Target, an Actinomycetes carrier domain-containing protein: MPHEVTTSDLETMAREQFSRSLRDKPDPASLDLNQNMAESYGLTSLNKVLFLTSLCKVANIDLGHFAEEDFAAMRTLADVVATLAPYWKGSAQ

Starting nanobody: EVQLVESGGGLVQPGGSLTLSCAASGFTVSNAFMAWYRQAPGKKRELVAAILTPRIIAYMDSVKGRFTISRDNAKNSVYLQMNSLRAEDTAVYYCARISTNDFEVESWGQGTLVTVSS

Predicted complex (target, then binder):
């Protein structure tokens, strides 16, 4: 199958990085994108920043676009994907 | 050789303030992910605050609003300003350089003791 550079690819990366940030390492495919990351999955605010920073690095998204407040506003994985998608595809350096 | 040297620990009353300093050598702090960890007696070492970029700074929930991490590039140093100290903040505080790849600690300081007691 041709592999498209799309929001679904970013979603896959987000699922993988988020799973790695949790103690029990759940199957990325099993994650509910609309669940609150802190309340439903136990993500601490500190680990959330580390997760998002790691995701930006693997997705080749420049961290310079973001401040702590931007990260704080993302409550679900769906929020994460929607917020990062404008910068996806490496065009922002 | 990478070295991290902490200073500024001491005995302070609850509600008091301290500034911890970490002088770095062997690398440039402005290009690194830097953090403060702490270890209370009988407890695991825990991440307290991290500075990843000038605009991306993170704190553990219990210190947010009370502690401030910063860096001074001219002095190649990192600081932890601790205000409104509580007994549970009593710990040895460690400066650390964190890997940008896997977020494991690459280098530790020797630590500085903070005791919050009346």
């Amino acid at each position: 199958m041709p592999h498209e550079v799309t929001t679904s690819d970013l979603e896959t990366m987000a699922r993988e990085q988020f799973s790695r940030s949790l103690r029990d390492k759940p199957d990325p495919a099993s994650l509910d994108l609309n669940q609150n990351m802190a309340e439903s999955y136990g993500l601490t605010s500190l680990n959330k920043v580390l997760f998002l920073t790691s995701l930006c690095k693997v997705a080749n998204i420049d961290l310079g676009h973001f401040a702590e407040e931007d990260f704080a506003a993302m409550r679900t994985l769906a929020d994460v994907v929607a917020t990062l998608a404008p910068y996806w595809k490496g065009s922002a350096q | 050789e990478v070295q991290l040297v902490e200073s500024g620990g001491g005995l302070v009353q609850p509600g008091g303030s301290l500034t911890l300093s970490c002088a770095a050598s062997g690398f440039t702090v402005s290009n690194a992910f830097m953090a403060w960890y702490r270890q209370a007696p009988g407890k695991k070492r825990e991440l307290v605050a991290a500075i990843l970029t000038p605009r991306i700074i993170a704190y553990m929930d219990s210190v947010k609003g009370r502690f401030t991490i910063s860096r001074d590039n001219a002095k190649n140093s990192v600081y932890l300003q601790m205000n409104s100290l509580r007994a549970e903040d009593t710990a040895v505080y460690y400066c650390a350089r964190i890997s940008t790849n896997d977020f494991e600690v690459e280098s530790w300081g020797q630590g500085t003791l903070v005791t919050v007691s009346s």

The site is mostly helical. Target Leu46, Val49, Leu50 and Thr53 form a largely nonpolar patch, and a second stretch runs from Leu63 to Phe71. The binder meets them with all three CDR loops and two framework residues, Leu47 and Asp61. Numbering is sequential along each chain, with no antibody scheme applied.

All structures and rankings are predictions of the interface, and none has been checked by experiment. Each trial mutates the binder's parent sequence, the best design so far.

## Trial 1: positions 53 and 57

Tryptophan goes in place of binder Thr53, which rests on target Leu63, and arginine in place of Ile57, which grazes target Glu68. The variant ranks worse and has no reliable pose. The indole may be too bulky, though either mutation could be responsible.

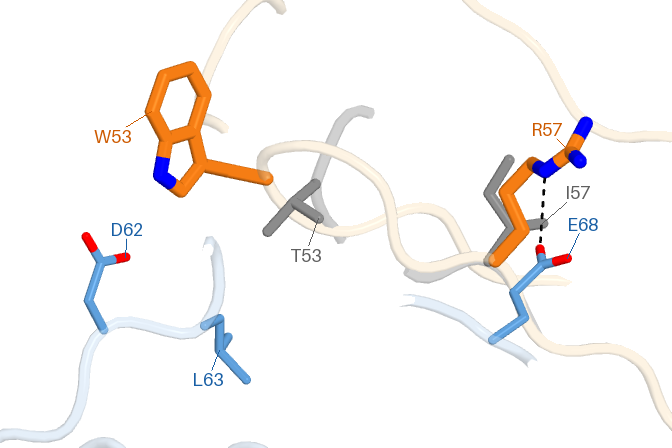
Trp53 and Arg57 near target Asp62, Leu63 and Glu68, with old side chains gray, new ones orange and target residues blue. Each close-up shows one of several predicted models, with close polar atoms joined by dashes; the description keeps to bonds found in a majority of the models.

## Trial 2: position 58

Valine in place of Ala58 enlarges a side chain that sits against target Leu46 and Val49. It comes out behind in the prediction, and its placement is uncertain. There is probably room for a methyl group here but little for a branched chain.

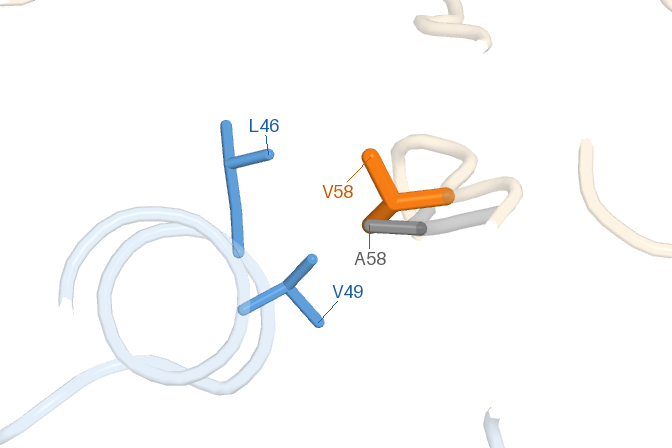
Valine in place of Ala58, beside target Leu46 and Val49.

## Trial 3: positions 53 and 56

This trial puts serine in place of binder Thr53, which touches target Leu63, and arginine in place of Ile56, which nestles among target Leu63, Phe66, Ala67 and Phe71. It ranks far worse. No dependable pose emerges, plausibly because burying a charge among nonpolar groups is costly, though the serine may contribute.

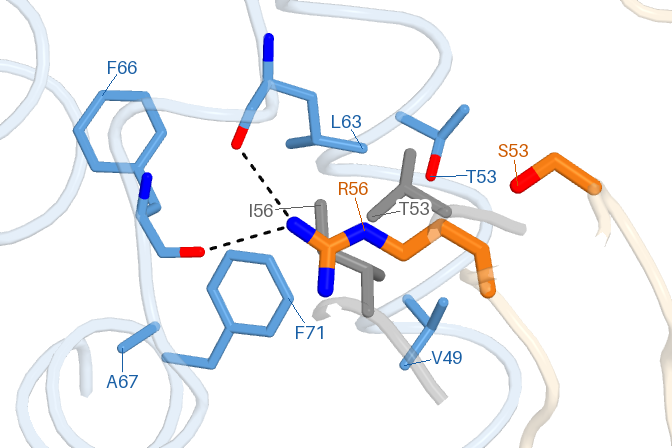
Ser53 and Arg56 with target Leu63, Phe66, Ala67 and Phe71.

## Trial 4: positions 55 and 56

Threonine in place of Arg55 accompanies leucine in place of Ile56, within that same nonpolar cluster. Arg55 lies against target Ala67 and hydrogen-bonds to the backbone of target Gly64 and, through its own backbone, Glu68. The pair ranks worse and cannot be placed with confidence. Threonine's shorter reach or leucine's different branching could explain it.

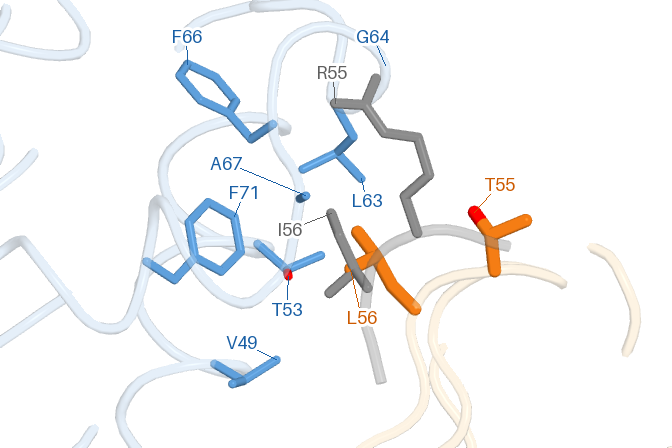
Thr55 and Leu56 with target Gly64, Phe66, Ala67 and Phe71.

## Trial 5: positions 33 and 59

Tyrosine goes in place of Phe33, which contacts target Thr53, and phenylalanine in place of Tyr59, which skims target Ser45 and Leu46. The variant comes out ahead in the prediction and becomes the parent sequence. One ring gains a hydroxyl and the other loses one, but the contacts are unchanged and do not explain the gain.

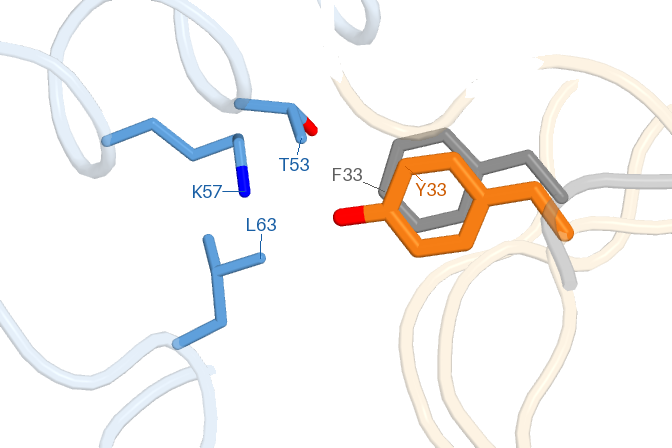
Tyrosine in place of Phe33, with target Thr53, Lys57 and Leu63.

## Trial 6: position 101

The mutation is threonine in place of Asn101, which only brushes target Lys57. The ranking is about level, so the parent sequence stays. Thr101 makes no lasting contact, suggesting that little depends on this position in this design.

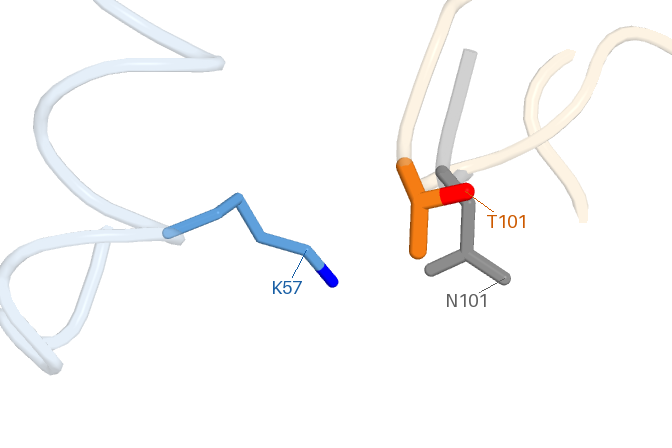
Threonine in place of Asn101, near target Lys57.

## Trial 7: position 103

Tyrosine in place of Phe103 adds a hydroxyl to a ring lying on target Leu50, Thr53 and Ser54. This ranks far worse, with no trustworthy pose. The hydroxyl may crowd the helix or be buried without a partner.

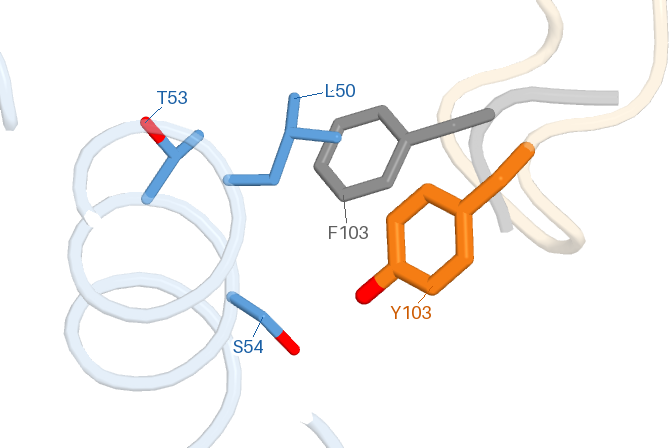
Tyr103 overlaid on the parent's pose, with target Leu50, Thr53 and Ser54.

## Trial 8: positions 100 and 101

Serine in place of Thr100 and glutamate in place of Asn101 alter two residues that scarcely reach target Lys57. The variant ranks about the same and is not kept. Glu101 finds no steady contact, so the opposite charges apparently form no useful salt bridge.

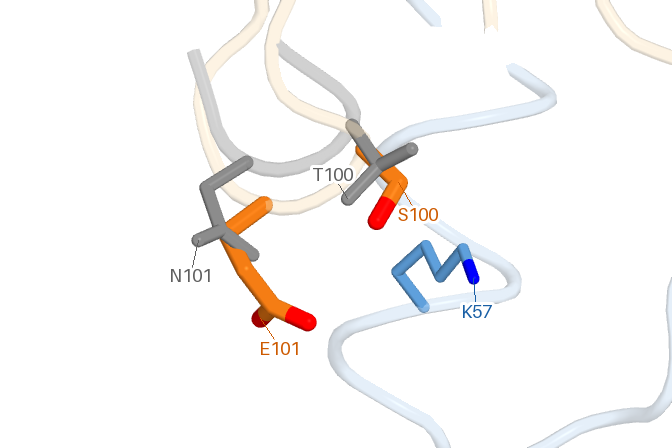
Ser100 and Glu101 near target Lys57.

## Trial 9: positions 56 and 58

Tyrosine goes in place of Ile56, in the cluster around target Phe71, and tryptophan in place of Ala58, against target Leu46 and Val49. The result is far behind in the prediction. Its pose is unresolved, and the large rings probably overfill one or both spaces.

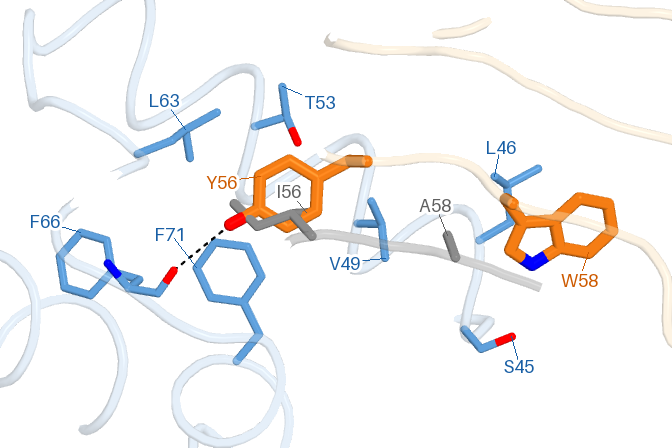
Tyr56 and Trp58 with target Leu46, Val49, Phe66 and Phe71.

## Trial 10: positions 58 and 100

Tyrosine in place of Ala58, which meets target Leu46 and Val49, joins proline in place of Thr100, at the edge of target Lys57. Together they rank far worse. Both positions keep their contacts, but binder Tyr33 and Phe103 lose target Thr53. The ring may wedge the surfaces apart, or proline may reshape CDR3.

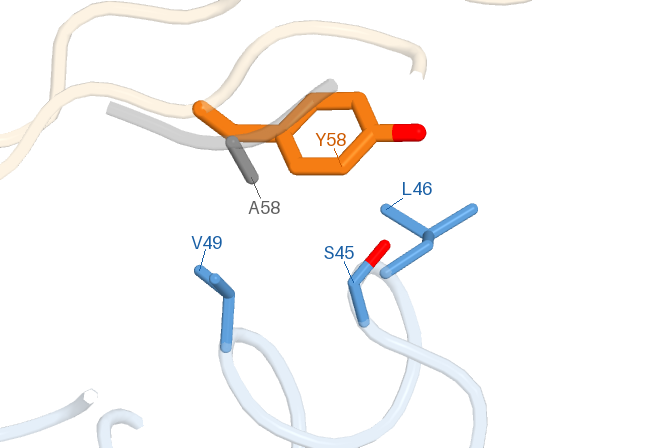
Tyrosine in place of Ala58, with target Ser45, Leu46 and Val49.

## Trial 11: positions 58 and 100

Valine returns in place of Ala58, beside target Leu46 and Val49, now with arginine in place of Thr100, which grazes target Lys57. The combination ranks far worse and lacks a reliable pose. Crowding by valine likely contributes, as in trial 2, but the larger drop is unexplained.

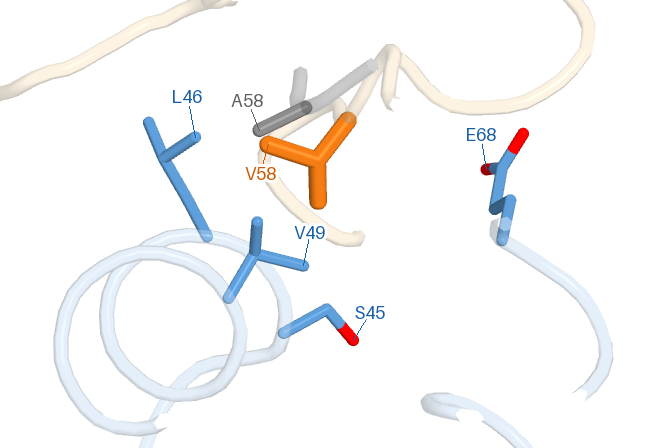
Valine in place of Ala58, with target Ser45, Leu46, Val49 and Glu68.

## Trial 12: positions 56 and 59

Leucine goes in place of Ile56, which touches target Leu63, Phe66, Ala67 and Phe71, and tyrosine in place of Phe59, which skims target Ser45 and Leu46. The variant comes out behind in the prediction. Leu56 loses target Phe66, while Tyr59 keeps the same faint contacts. Isoleucine's shape may fit better, but this also reverses part of trial 5.

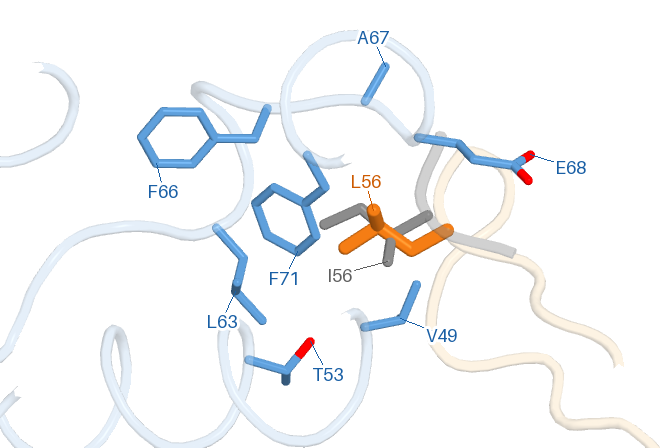
Leucine in place of Ile56, with target Leu63, Phe66, Ala67 and Phe71.

## Trial 13: position 103

Leucine in place of Phe103 removes the ring lying on target Leu50, Thr53 and Ser54. It ranks better and is carried forward. Leu103 retains the first two contacts, and binder Asn101 gains a hydrogen bond to target Lys57. A smaller nonpolar side chain may let CDR3 settle closer.

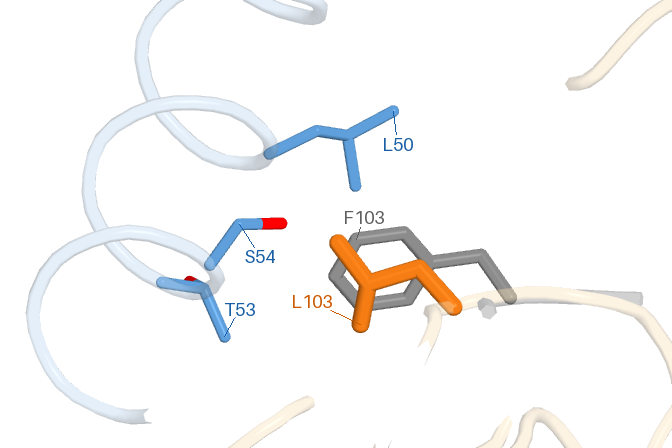
Leucine in place of Phe103, with target Leu50, Thr53 and Ser54.

## Trial 14: positions 55 and 58

Asparagine goes in place of Arg55, which in this parent bonds to the target backbone at Gly64, Phe66 and Glu68, and tyrosine in place of Ala58, against target Leu46 and Val49. The pair ranks far worse, and its placement is doubtful. Asparagine is probably too short to match arginine's bonds, and tyrosine may be too large.

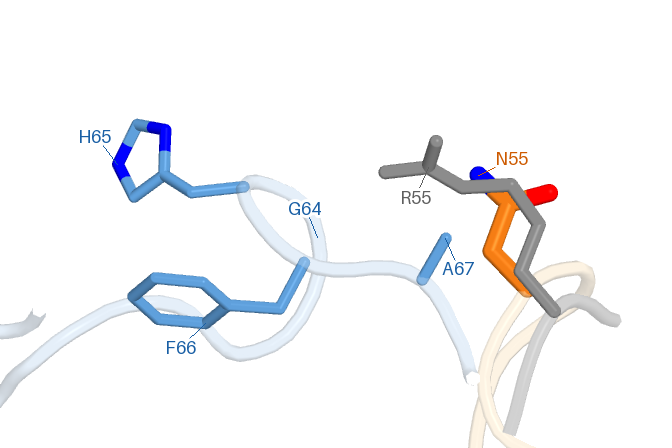
Asparagine in place of Arg55, with target Gly64 through Ala67.

## Trial 15: positions 52 and 57

Phenylalanine goes in place of both Leu52, which rests on target Thr53, and Ile57, which brushes target Glu68. This comes out ahead in the prediction, and both mutations enter the parent sequence. Phe52 spans target Val49, Leu50 and Thr53, Phe57 only grazes target Val49 and Glu68, and binder Ile56 loses target Leu63. Broader coverage of the helix is a plausible reason, though neither mutation is tested alone.

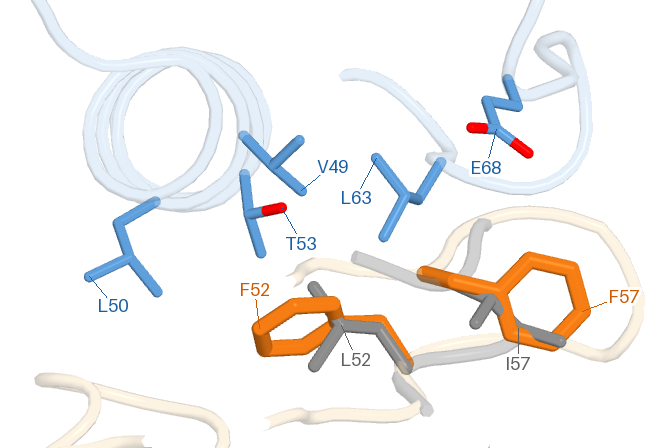
Phe52 and Phe57 with target Val49, Leu50, Thr53 and Glu68.

## Trial 16: position 55

Tryptophan in place of Arg55 changes the side chain bonded to the backbone of target Gly64 and Phe66. It ranks far worse. Trp55 keeps the contact with target Ala67 and the backbone bond to target Glu68, but loses the other two bonds. Arginine's long reach and multiple donors appear to matter more than bulk.

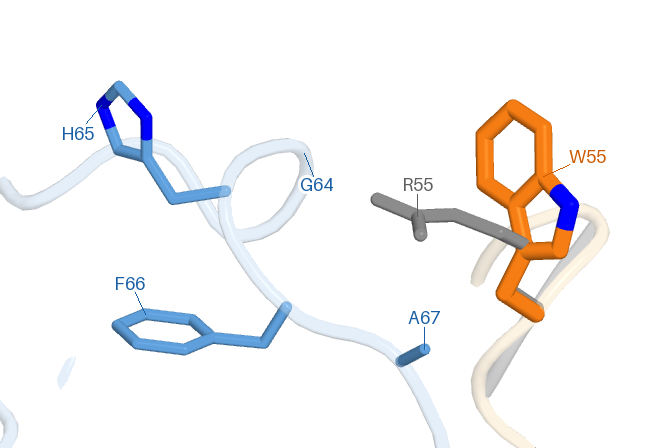
Tryptophan in place of Arg55, with target Gly64 through Ala67.

## Trial 17: positions 56 and 59

Arginine in place of Ile56, now against target Phe66, Ala67 and Phe71, is paired with leucine in place of Phe59, which skims target Ser45 and Leu46. The variant falls far behind in the prediction, without a dependable pose. As in trial 3, a buried charge is the likely but unisolated cause.

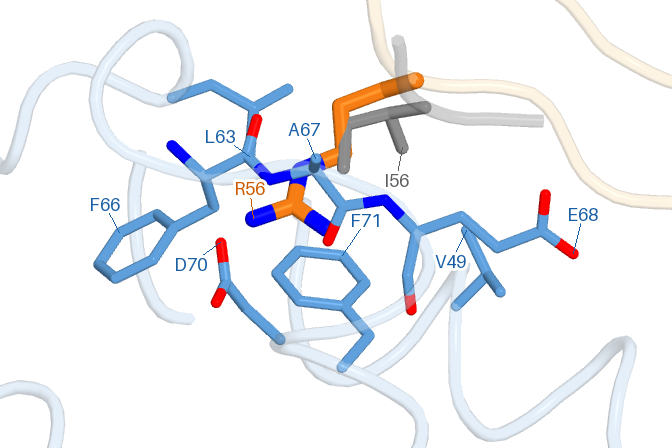
Arg56 overlaid on the parent's pose, with target Phe66, Ala67 and Phe71.

## Trial 18: positions 57 and 100

Threonine goes in place of Phe57, lightly touching target Val49 and Glu68, and arginine in place of Thr100, lightly touching target Lys57. The ranking hardly moves, and the parent sequence stands. Both contacts stay faint, and binder Ile56 regains target Leu63. The ring at position 57 seems dispensable, which points tentatively to Phe52 in trial 15.

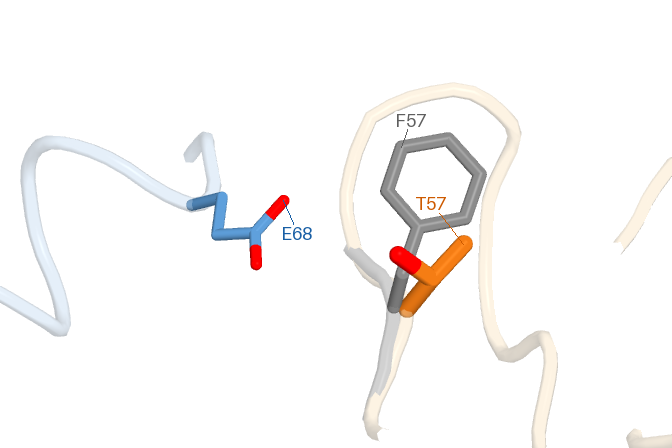
Threonine in place of Phe57, near target Glu68.

## The best design

The best design comes from trial 15 and ranks far better than the start, with a confidently predicted interface. It carries Tyr33, Phe52, Phe57, Phe59 and Leu103.

Final sequence: EVQLVESGGGLVQPGGSLTLSCAASGFTVSNAYMAWYRQAPGKKRELVAAIFTPRIFAFMDSVKGRFTISRDNAKNSVYLQMNSLRAEDTAVYYCARISTNDLEVESWGQGTLVTVSS

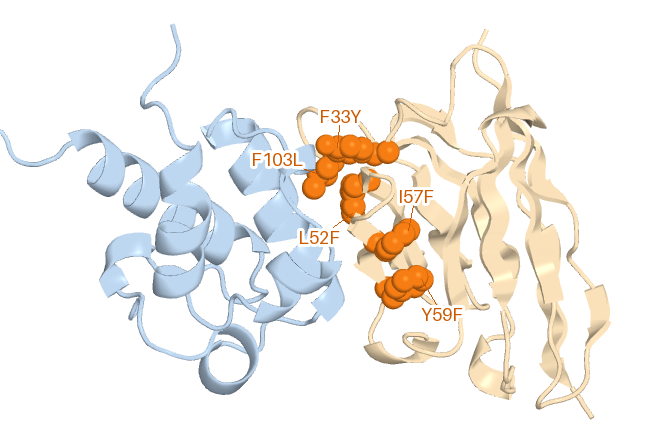
The final complex, with the target pale blue, the binder pale orange and side chains that differ from the start as orange spheres.

## What this target wants

The predictions favor an interface centered on the binder's CDR2. Arg55 supplies hydrogen bonds to the target backbone, Ile56 fits the nonpolar cluster around target Phe71, and a small Ala58 sits against target Val49. Along the target helix bearing Leu50 and Thr53, the preferred binder has aromatic rings at 33 and 52 and leucine at 103. Binder Leu47 and Thr53 add packing, while Asp61 and Asn101 bond to target Ser45 and Lys57, respectively.

Binder positions 57, 100 and 101 tolerate some variation, although 101 is varied only before its hydrogen bond appears. The predictions argue against replacing Arg55, enlarging Ala58 or putting tyrosine at 103 and, on the evidence of paired mutations only, against charge, bulk or altered branching at 56.